Side-chain swaps in a minibinder against a bacterial hydrogenase

The target was a bacterial hydrogenase, or possibly one domain of it: MAQDTDRRLVRHGMVLFLLGLMTGTQQRRFTNMRMALSAHLEGVMNGTFLMALGATWGQVNLPRRIGQATRWAALYGTYGNWLFTTLGAALGTAAANPTLSQGHHGTPRQEKVVLLGFRSMRYAFLTAVVLILVGLSRPKTKSTQAEQQHANSQSVEPPTLQVV

The starting minibinder was: HHDDDDDDEEEELFAELGELAIRLVGKIFDGDGDDARDEIRSLARRLKRVLNRLRDFAEENGLQPAVDASKAAVKLLEIVMRN

The predicted pose of the binder on its target:
Amino acid sequence: MAQDTDRRLVRHGMVLFLLGLMTGTQQRRFTNMRMALSAHLEGVMNGTFLMALGATWGQVNLPRRIGQATRWAALYGTYGNWLFTTLGAALGTAAANPTLSQGHHGTPRQEKVVLLGFRSMRYAFLTAVVLILVGLSRPKTKSTQAEQQHANSQSVEPPTLQVV
Amino acid sequence: HHDDDDDDEEEELFAELGELAIRLVGKIFDGDGDDARDEIRSLARRLKRVLNRLRDFAEENGLQPAVDASKAAVKLLEIVMRN
């Protein structure tokens, strides 16, 4: 059970889920409340994606370096989806999500930053999804057995200051 | 379970999603054996159902970034359900 789980991804999923909920509690404080509603949903949905990815990581058969890159791309794509939509809601930018703009506009620099941020996270997320699908389709190799032995070493929880 | 005039179904869906996600993670970390696997599949199925309802809400409100995020999450939950 523990050897199939990436605990860091699960923890990030829980954090992003919470950020999504907090965006929802603050929705009326945003310049663009409709875009803030989208960010609210994105936080919980992307947080759930990371939890599920973490729970299934042992089934994603990728070389070690590519697997690390895939996890980082997934983190950037998920946090970025929430972050840049939230930033767009706060600044009132339109270009990245024109159907959600509600007549708001940011400064030209704000528009460029949010647009480029949103596009870059989209490419990162698409790349991560493709690599995850590849990893789910590959048969296991002998090196995968060594990686599972590492996960079985019970290194998931370093000593903490408190117990349950 | 309720038919009150409150149309805040989305708030109930967020609460249900949170509860199910926490339970799923807890079972994945703590559970062992066939009973735990059955519960994990059941929790993943319920999570998928809630996410699909939230996606429908996002579609009705034109919230395309949220629709896209939900599709990816649902696909991973389907993998959890198979295992």

All structures and binding effects described here were computed, and none were measured.

The first variant was G31V/A66R/A73L. In the starting binder, loop residue G31 grazed target M1, while A66 and A73 on helix 3 sat against target L41 and F49, respectively. The predicted verdict was strongly destabilizing for binding. The variant could not be placed reliably on the target, so there were no new contacts to inspect. Both alanines had faced the target directly, and larger side chains may not have fitted, though no single swap could be blamed.

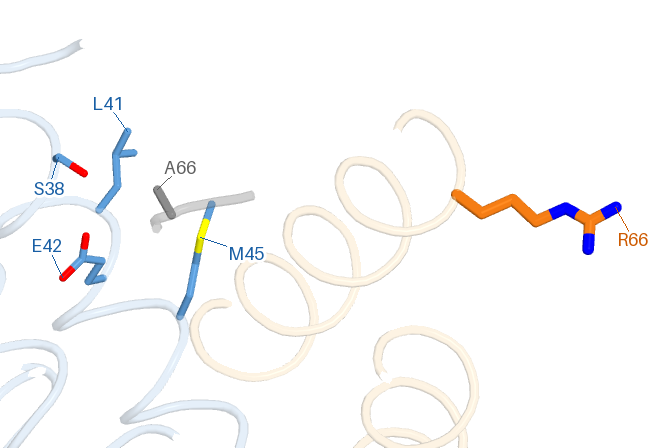
A66R laid onto the earlier design's pose near target S38, L41, E42 and M45, with the old side chain gray, the new one orange and target residues blue. Dashes in these pictures mark polar contacts in a single prediction; the discussion ignores those that don't recur across predictions.

N61T/G62V/L77H changed the binder in two regions. At the end of helix 2, N61 made a backbone hydrogen bond to target R34, and neighboring G62 brushed target R34, T99 and L100. On helix 3, L77 lay against target T48. Introducing these swaps gave a steep decline in predicted binding, with no dependable model of the complex. Valine may have strained a turn that suited glycine, or histidine may have been too polar for the leucine's place.

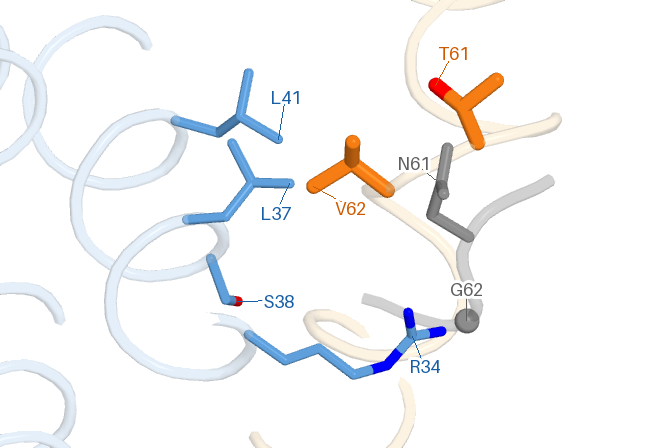
G62V and N61T laid onto the earlier design's pose, with target R34, L37, S38 and L41.

A66W replaced only the helix 3 alanine that rested on target L41. Relative to the incumbent, still the starting design, it made the predicted interaction much weaker. No convincing bound arrangement emerged. Here the loss belonged to one position, and the likely reason was steric: where helices approach closely enough for a methyl group to make contact, an indole ring can force them apart.

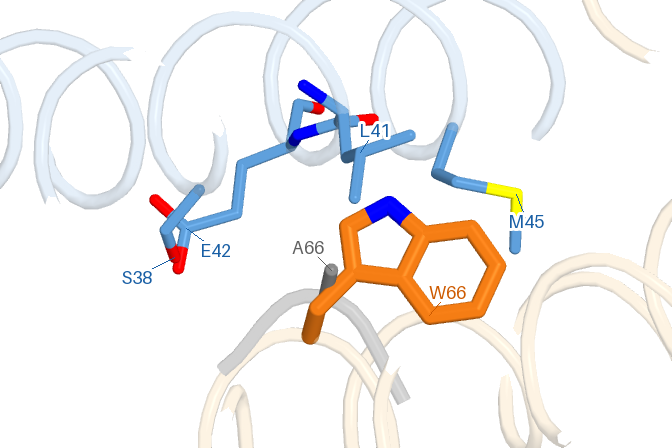
A66W with target S38, L41, E42 and M45.

Next came A21L/L76M/V80A. Binder A21 on helix 1 touched target M51, while on helix 3, L76 met target F49, A52 and L53, and V80 met target T56. With these swaps, the modelled association seemed to deteriorate. L21 reached target F17 and T48 as well as M51, but binder V25 lost its hold on that methionine. M76 kept the leucine's partners, and A80 scarcely reached target T56. Crowding at 21 or lost packing at 80 could have been responsible.

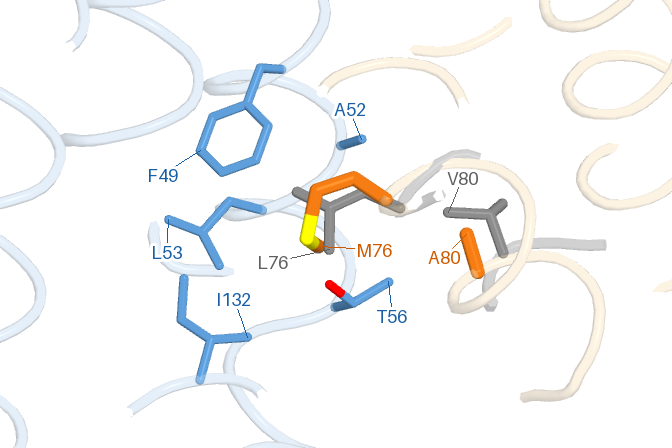
L76M and V80A with target F49, A52, L53, T56 and I132.

L17T altered a helix 1 leucine that bridged target F17 and V44. The binder ended up with about the same predicted binding as before. The shorter threonine kept F17 and let go of V44, while binder L47 and N83 gained packing against target T48 and Q59. The leucine's full reach was apparently dispensable, but the swap was not kept.

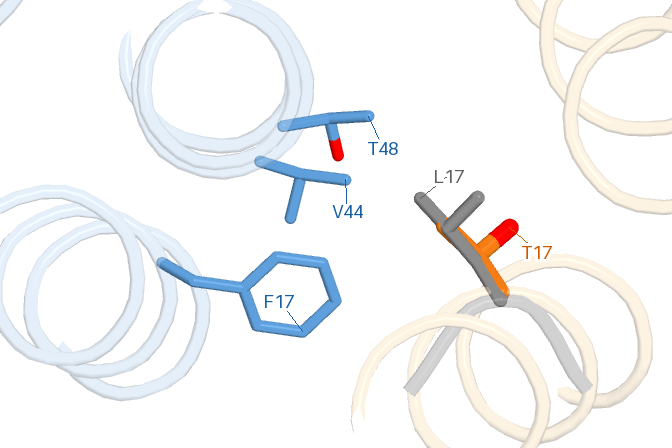
L17T with target F17, V44 and T48.

L63M lay in the loop between binder helices 2 and 3, where the leucine touched target R34, L37 and S38. Carrying it, the binder was predicted to be far stronger than the incumbent. Methionine kept L37 and S38 and traded R34 for target L100. Nearby, binder N61 added a hydrogen bond to target R34, and binder P65 and A69 picked up target R122 and N46, although some other contacts lapsed, including binder A66 with target L41. The flexible, unbranched side chain probably let the loop settle more comfortably. This variant became the incumbent.

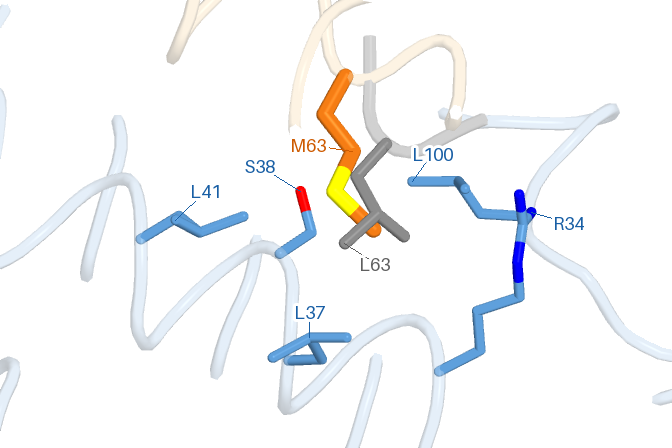
L63M with target R34, L37, S38, L41 and L100.

On that background came L17R/G18A/L77W. Binder L17 lay against target F17 and V44, G18 skimmed target F17, and L77 now touched target A52. The computed verdict was heavily destabilizing for binding. R17 hydrogen-bonded to target H40 and kept V44 but lost F17, A18 made only glancing contact, and W77 covered target T48 and A52. Meanwhile binder F14 lost target L41 and V44, and binder A21 lost target M51. The added bulk or charge seemed to have dislodged helix 1 from its hydrophobic bed, a cost the new hydrogen bond did not repay.

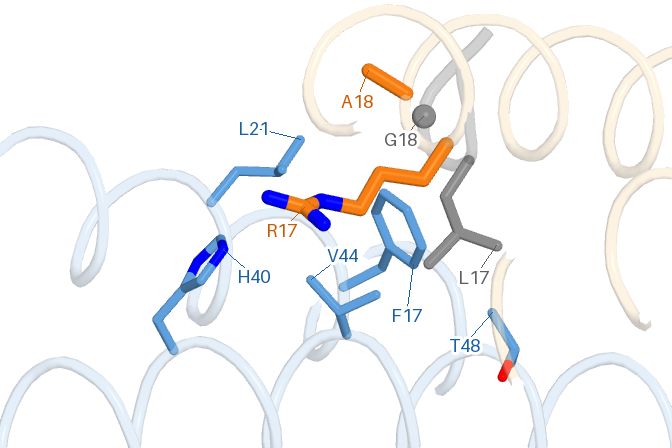
L17R and G18A with target F17, L21, H40, V44 and T48.

N83S shortened the binder's C-terminal residue, which in the incumbent only just reached target Q59. Introducing it produced no real shift in predicted binding. Serine formed a hydrogen bond with Q59, and packing elsewhere showed both gains and losses. A hydrogen bond at a mobile chain end often earns little, which may have been the case here. The incumbent stayed.

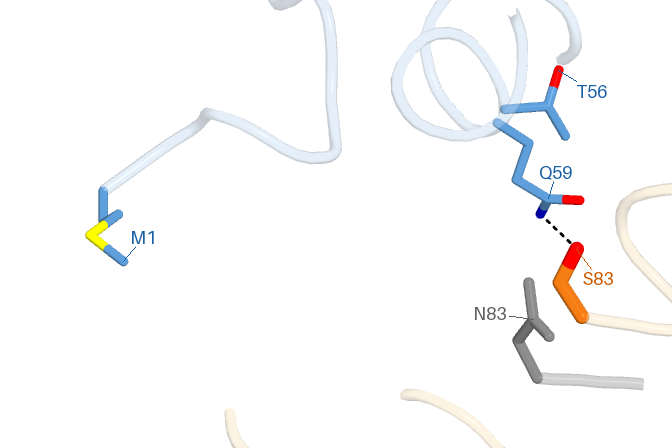
N83S with target M1, T56 and Q59.

F29I/M63I/P65K reached both ends of the interface. F29, closing binder helix 1, leaned on target R7 and V10. Binder M63 met target L37, S38 and L100, and P65, early in helix 3, met target F118 and R122. Relative to the incumbent, these swaps made the computed interaction far weaker, and no trustworthy pose remained. Losing the aromatic ring, putting a branch close to the loop backbone and bringing a positive charge near target R122 were all plausible causes that this variant could not separate.

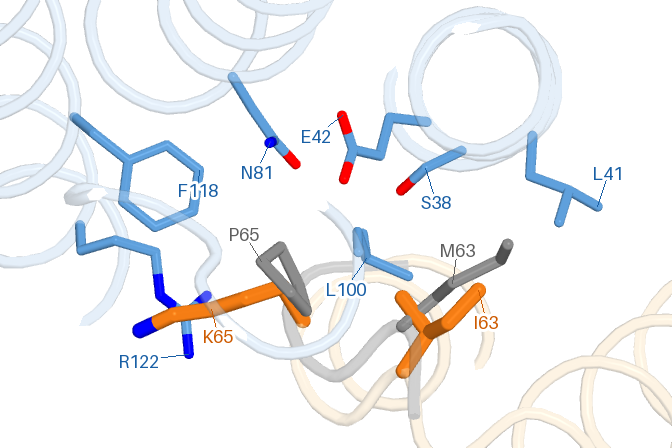
M63I and P65K laid onto the earlier design's pose, with target S38, L41, E42, N81, L100, F118 and R122.

F14W enlarged the helix 1 ring that nestled against target H40, L41 and V44. With tryptophan there, the predicted association appeared to worsen. W14 touched the same residues, and binder F29 even gained a backbone hydrogen bond to target R7, so the contacts did not explain the decline. Phenylalanine was retained.

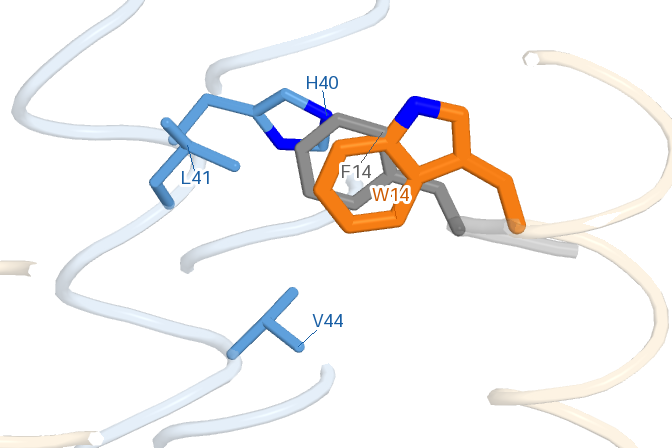
F14W with target H40, L41 and V44.

N83L returned to the binder's terminal asparagine and its faint contact with target Q59. The binder came out binding about as well as before in the prediction. Leucine rested against target M1 and Q59, binder F29 gained target T5, and binder V25 lost target M14. Since neither serine nor leucine made much difference, this position probably contributed little, and asparagine stayed.

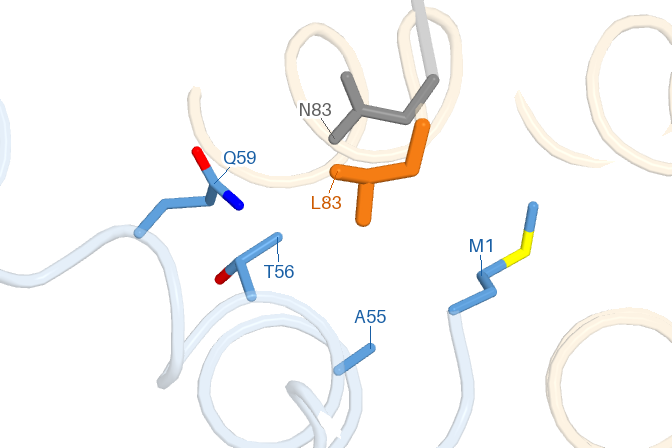
N83L with target M1, A55, T56 and Q59.

P65N replaced the helix 3 proline lying against target F118 and R122. Carrying it, the binder was expected to be no different in strength from the incumbent. Asparagine kept F118, touched target E42 and hydrogen-bonded to target N97. Binder A66, A72 and V80 gained target L41, F125 and A52, respectively, while binder A69 lost target N46. It looked like an even trade, and the incumbent was unchanged.

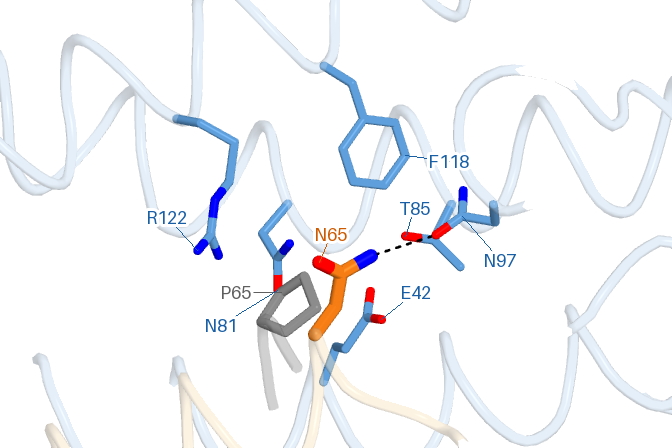
P65N with target E42, N81, T85, N97, F118 and R122.

N61Q/P65N/L76M combined that swap with two others. In the incumbent, N61 hydrogen-bonded to target R34, P65 touched target F118 and R122, and L76 sat among target F49, A52 and L53. The predicted verdict was stabilizing for binding. Q61 preserved the hydrogen bonding, M76 kept the same neighbors, and N65 met target E42 and bonded to target N97. Binder I28, A66 and A72 also gained target A55, L41 and F125. Because P65N alone had been neutral, the gain presumably needed at least one of the longer side chains, perhaps through a better fit to existing partners. All three swaps joined L63M in the new incumbent.

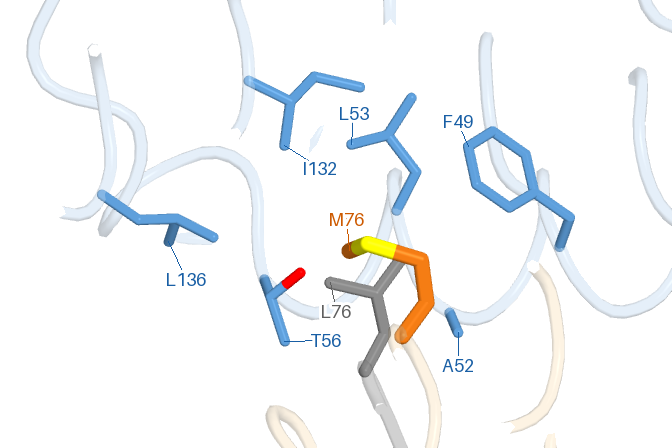
L76M with target F49, A52, L53, T56, I132 and L136.

I28V trimmed a residue near the end of binder helix 1 that touched target A55. Introducing it left computed binding essentially where it was. Valine held on to A55 and also reached target T5, suggesting that a slightly smaller branched side chain could do the same job. Isoleucine remained.

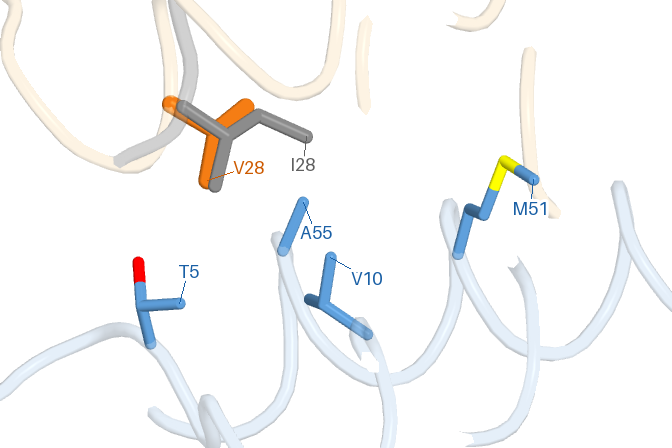
I28V with target T5, V10, M51 and A55.

In H2Y/I28Y/I79V, the binder's original H2 had no lasting target contact, I28 rested on target A55, and I79 on helix 3 met target T56 and L136. Compared with the incumbent, the modelled interaction became much weaker. Y2 still found no partner, V79 kept the isoleucine's, and Y28 both touched target A55 and hydrogen-bonded to its backbone. However, binder A21, V25 and L51 lost target F17, M14 and T48, respectively. The bulky tyrosine at 28 may have levered helix 1 away, although its effect was not isolated.

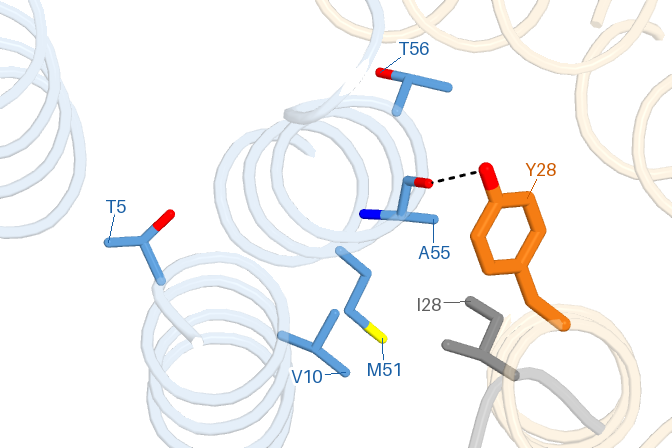
I28Y with target T5, V10, M51, A55 and T56.

L17S/A58G/N65G shrank a residue on each binder helix. L17 had touched target F17 and V44, A58 had grazed target L41, and N65 had engaged target E42 and N97. With these swaps, the predicted association seemed to deteriorate sharply, and no reliable complex was found. Glycines may have loosened helices 2 and 3, while serine offered even less nonpolar surface than the threonine tolerated at 17.

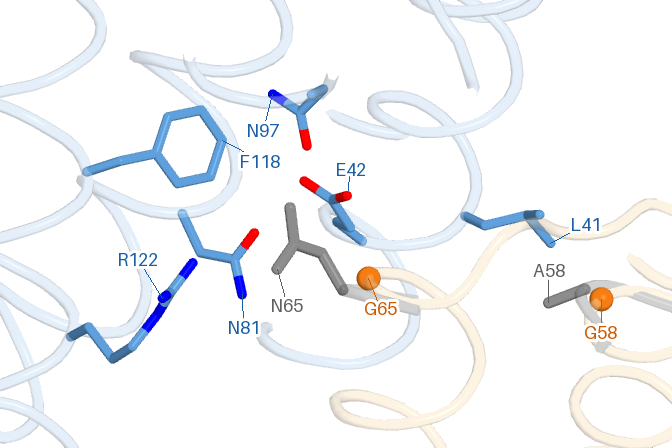
N65G and A58G laid onto the earlier design's pose, with target L41, E42, N81, N97, F118 and R122.

The best design overall carried N61Q/L63M/P65N/L76M. It was predicted to bind far better than the start, with a confidently modelled interface, and its sequence was: HHDDDDDDEEEELFAELGELAIRLVGKIFDGDGDDARDEIRSLARRLKRVLNRLRDFAEEQGMQNAVDASKAAVKMLEIVMRN

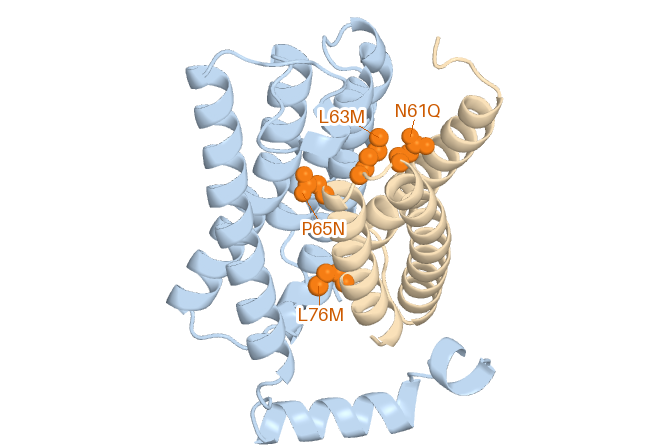
The whole final complex, with the target pale blue, the binder pale orange and the side chains that differ from the start as orange spheres.

The predictions favored a long, closely fitted, mostly hydrophobic face. On binder helix 1, F14, L17, A21, V25, I28 and F29 covered a strip including target V10, M14, F17, L41, V44, M51 and A55. On helix 2, L51, L54 and F57 met target T48, L41 and L37. Helix 3 brought small residues at 66, 69, 70, 72 and 73 against target L41, M45 and F49, followed by larger nonpolar ones at 76, 77, 79 and 80 around target A52 and T56. The clearest single gain came from methionine at binder 63, beside target L37, S38 and L100. Glutamine at 61 and asparagine at 65, hydrogen-bonding to target R34 and N97, helped as a set with methionine at 76.

In the binder, the predictions tolerated threonine at 17, valine at 28 and serine or leucine at 83, but disfavored tryptophan at 14 and especially at 66. Less certainly, since these swaps came in groups, they argued against arginine at 17, bulky rings at 28 or 77, isoleucine at 63 and glycine within the helices. Overall, they favored preserving snug nonpolar packing over adding a hydrogen bond at its expense.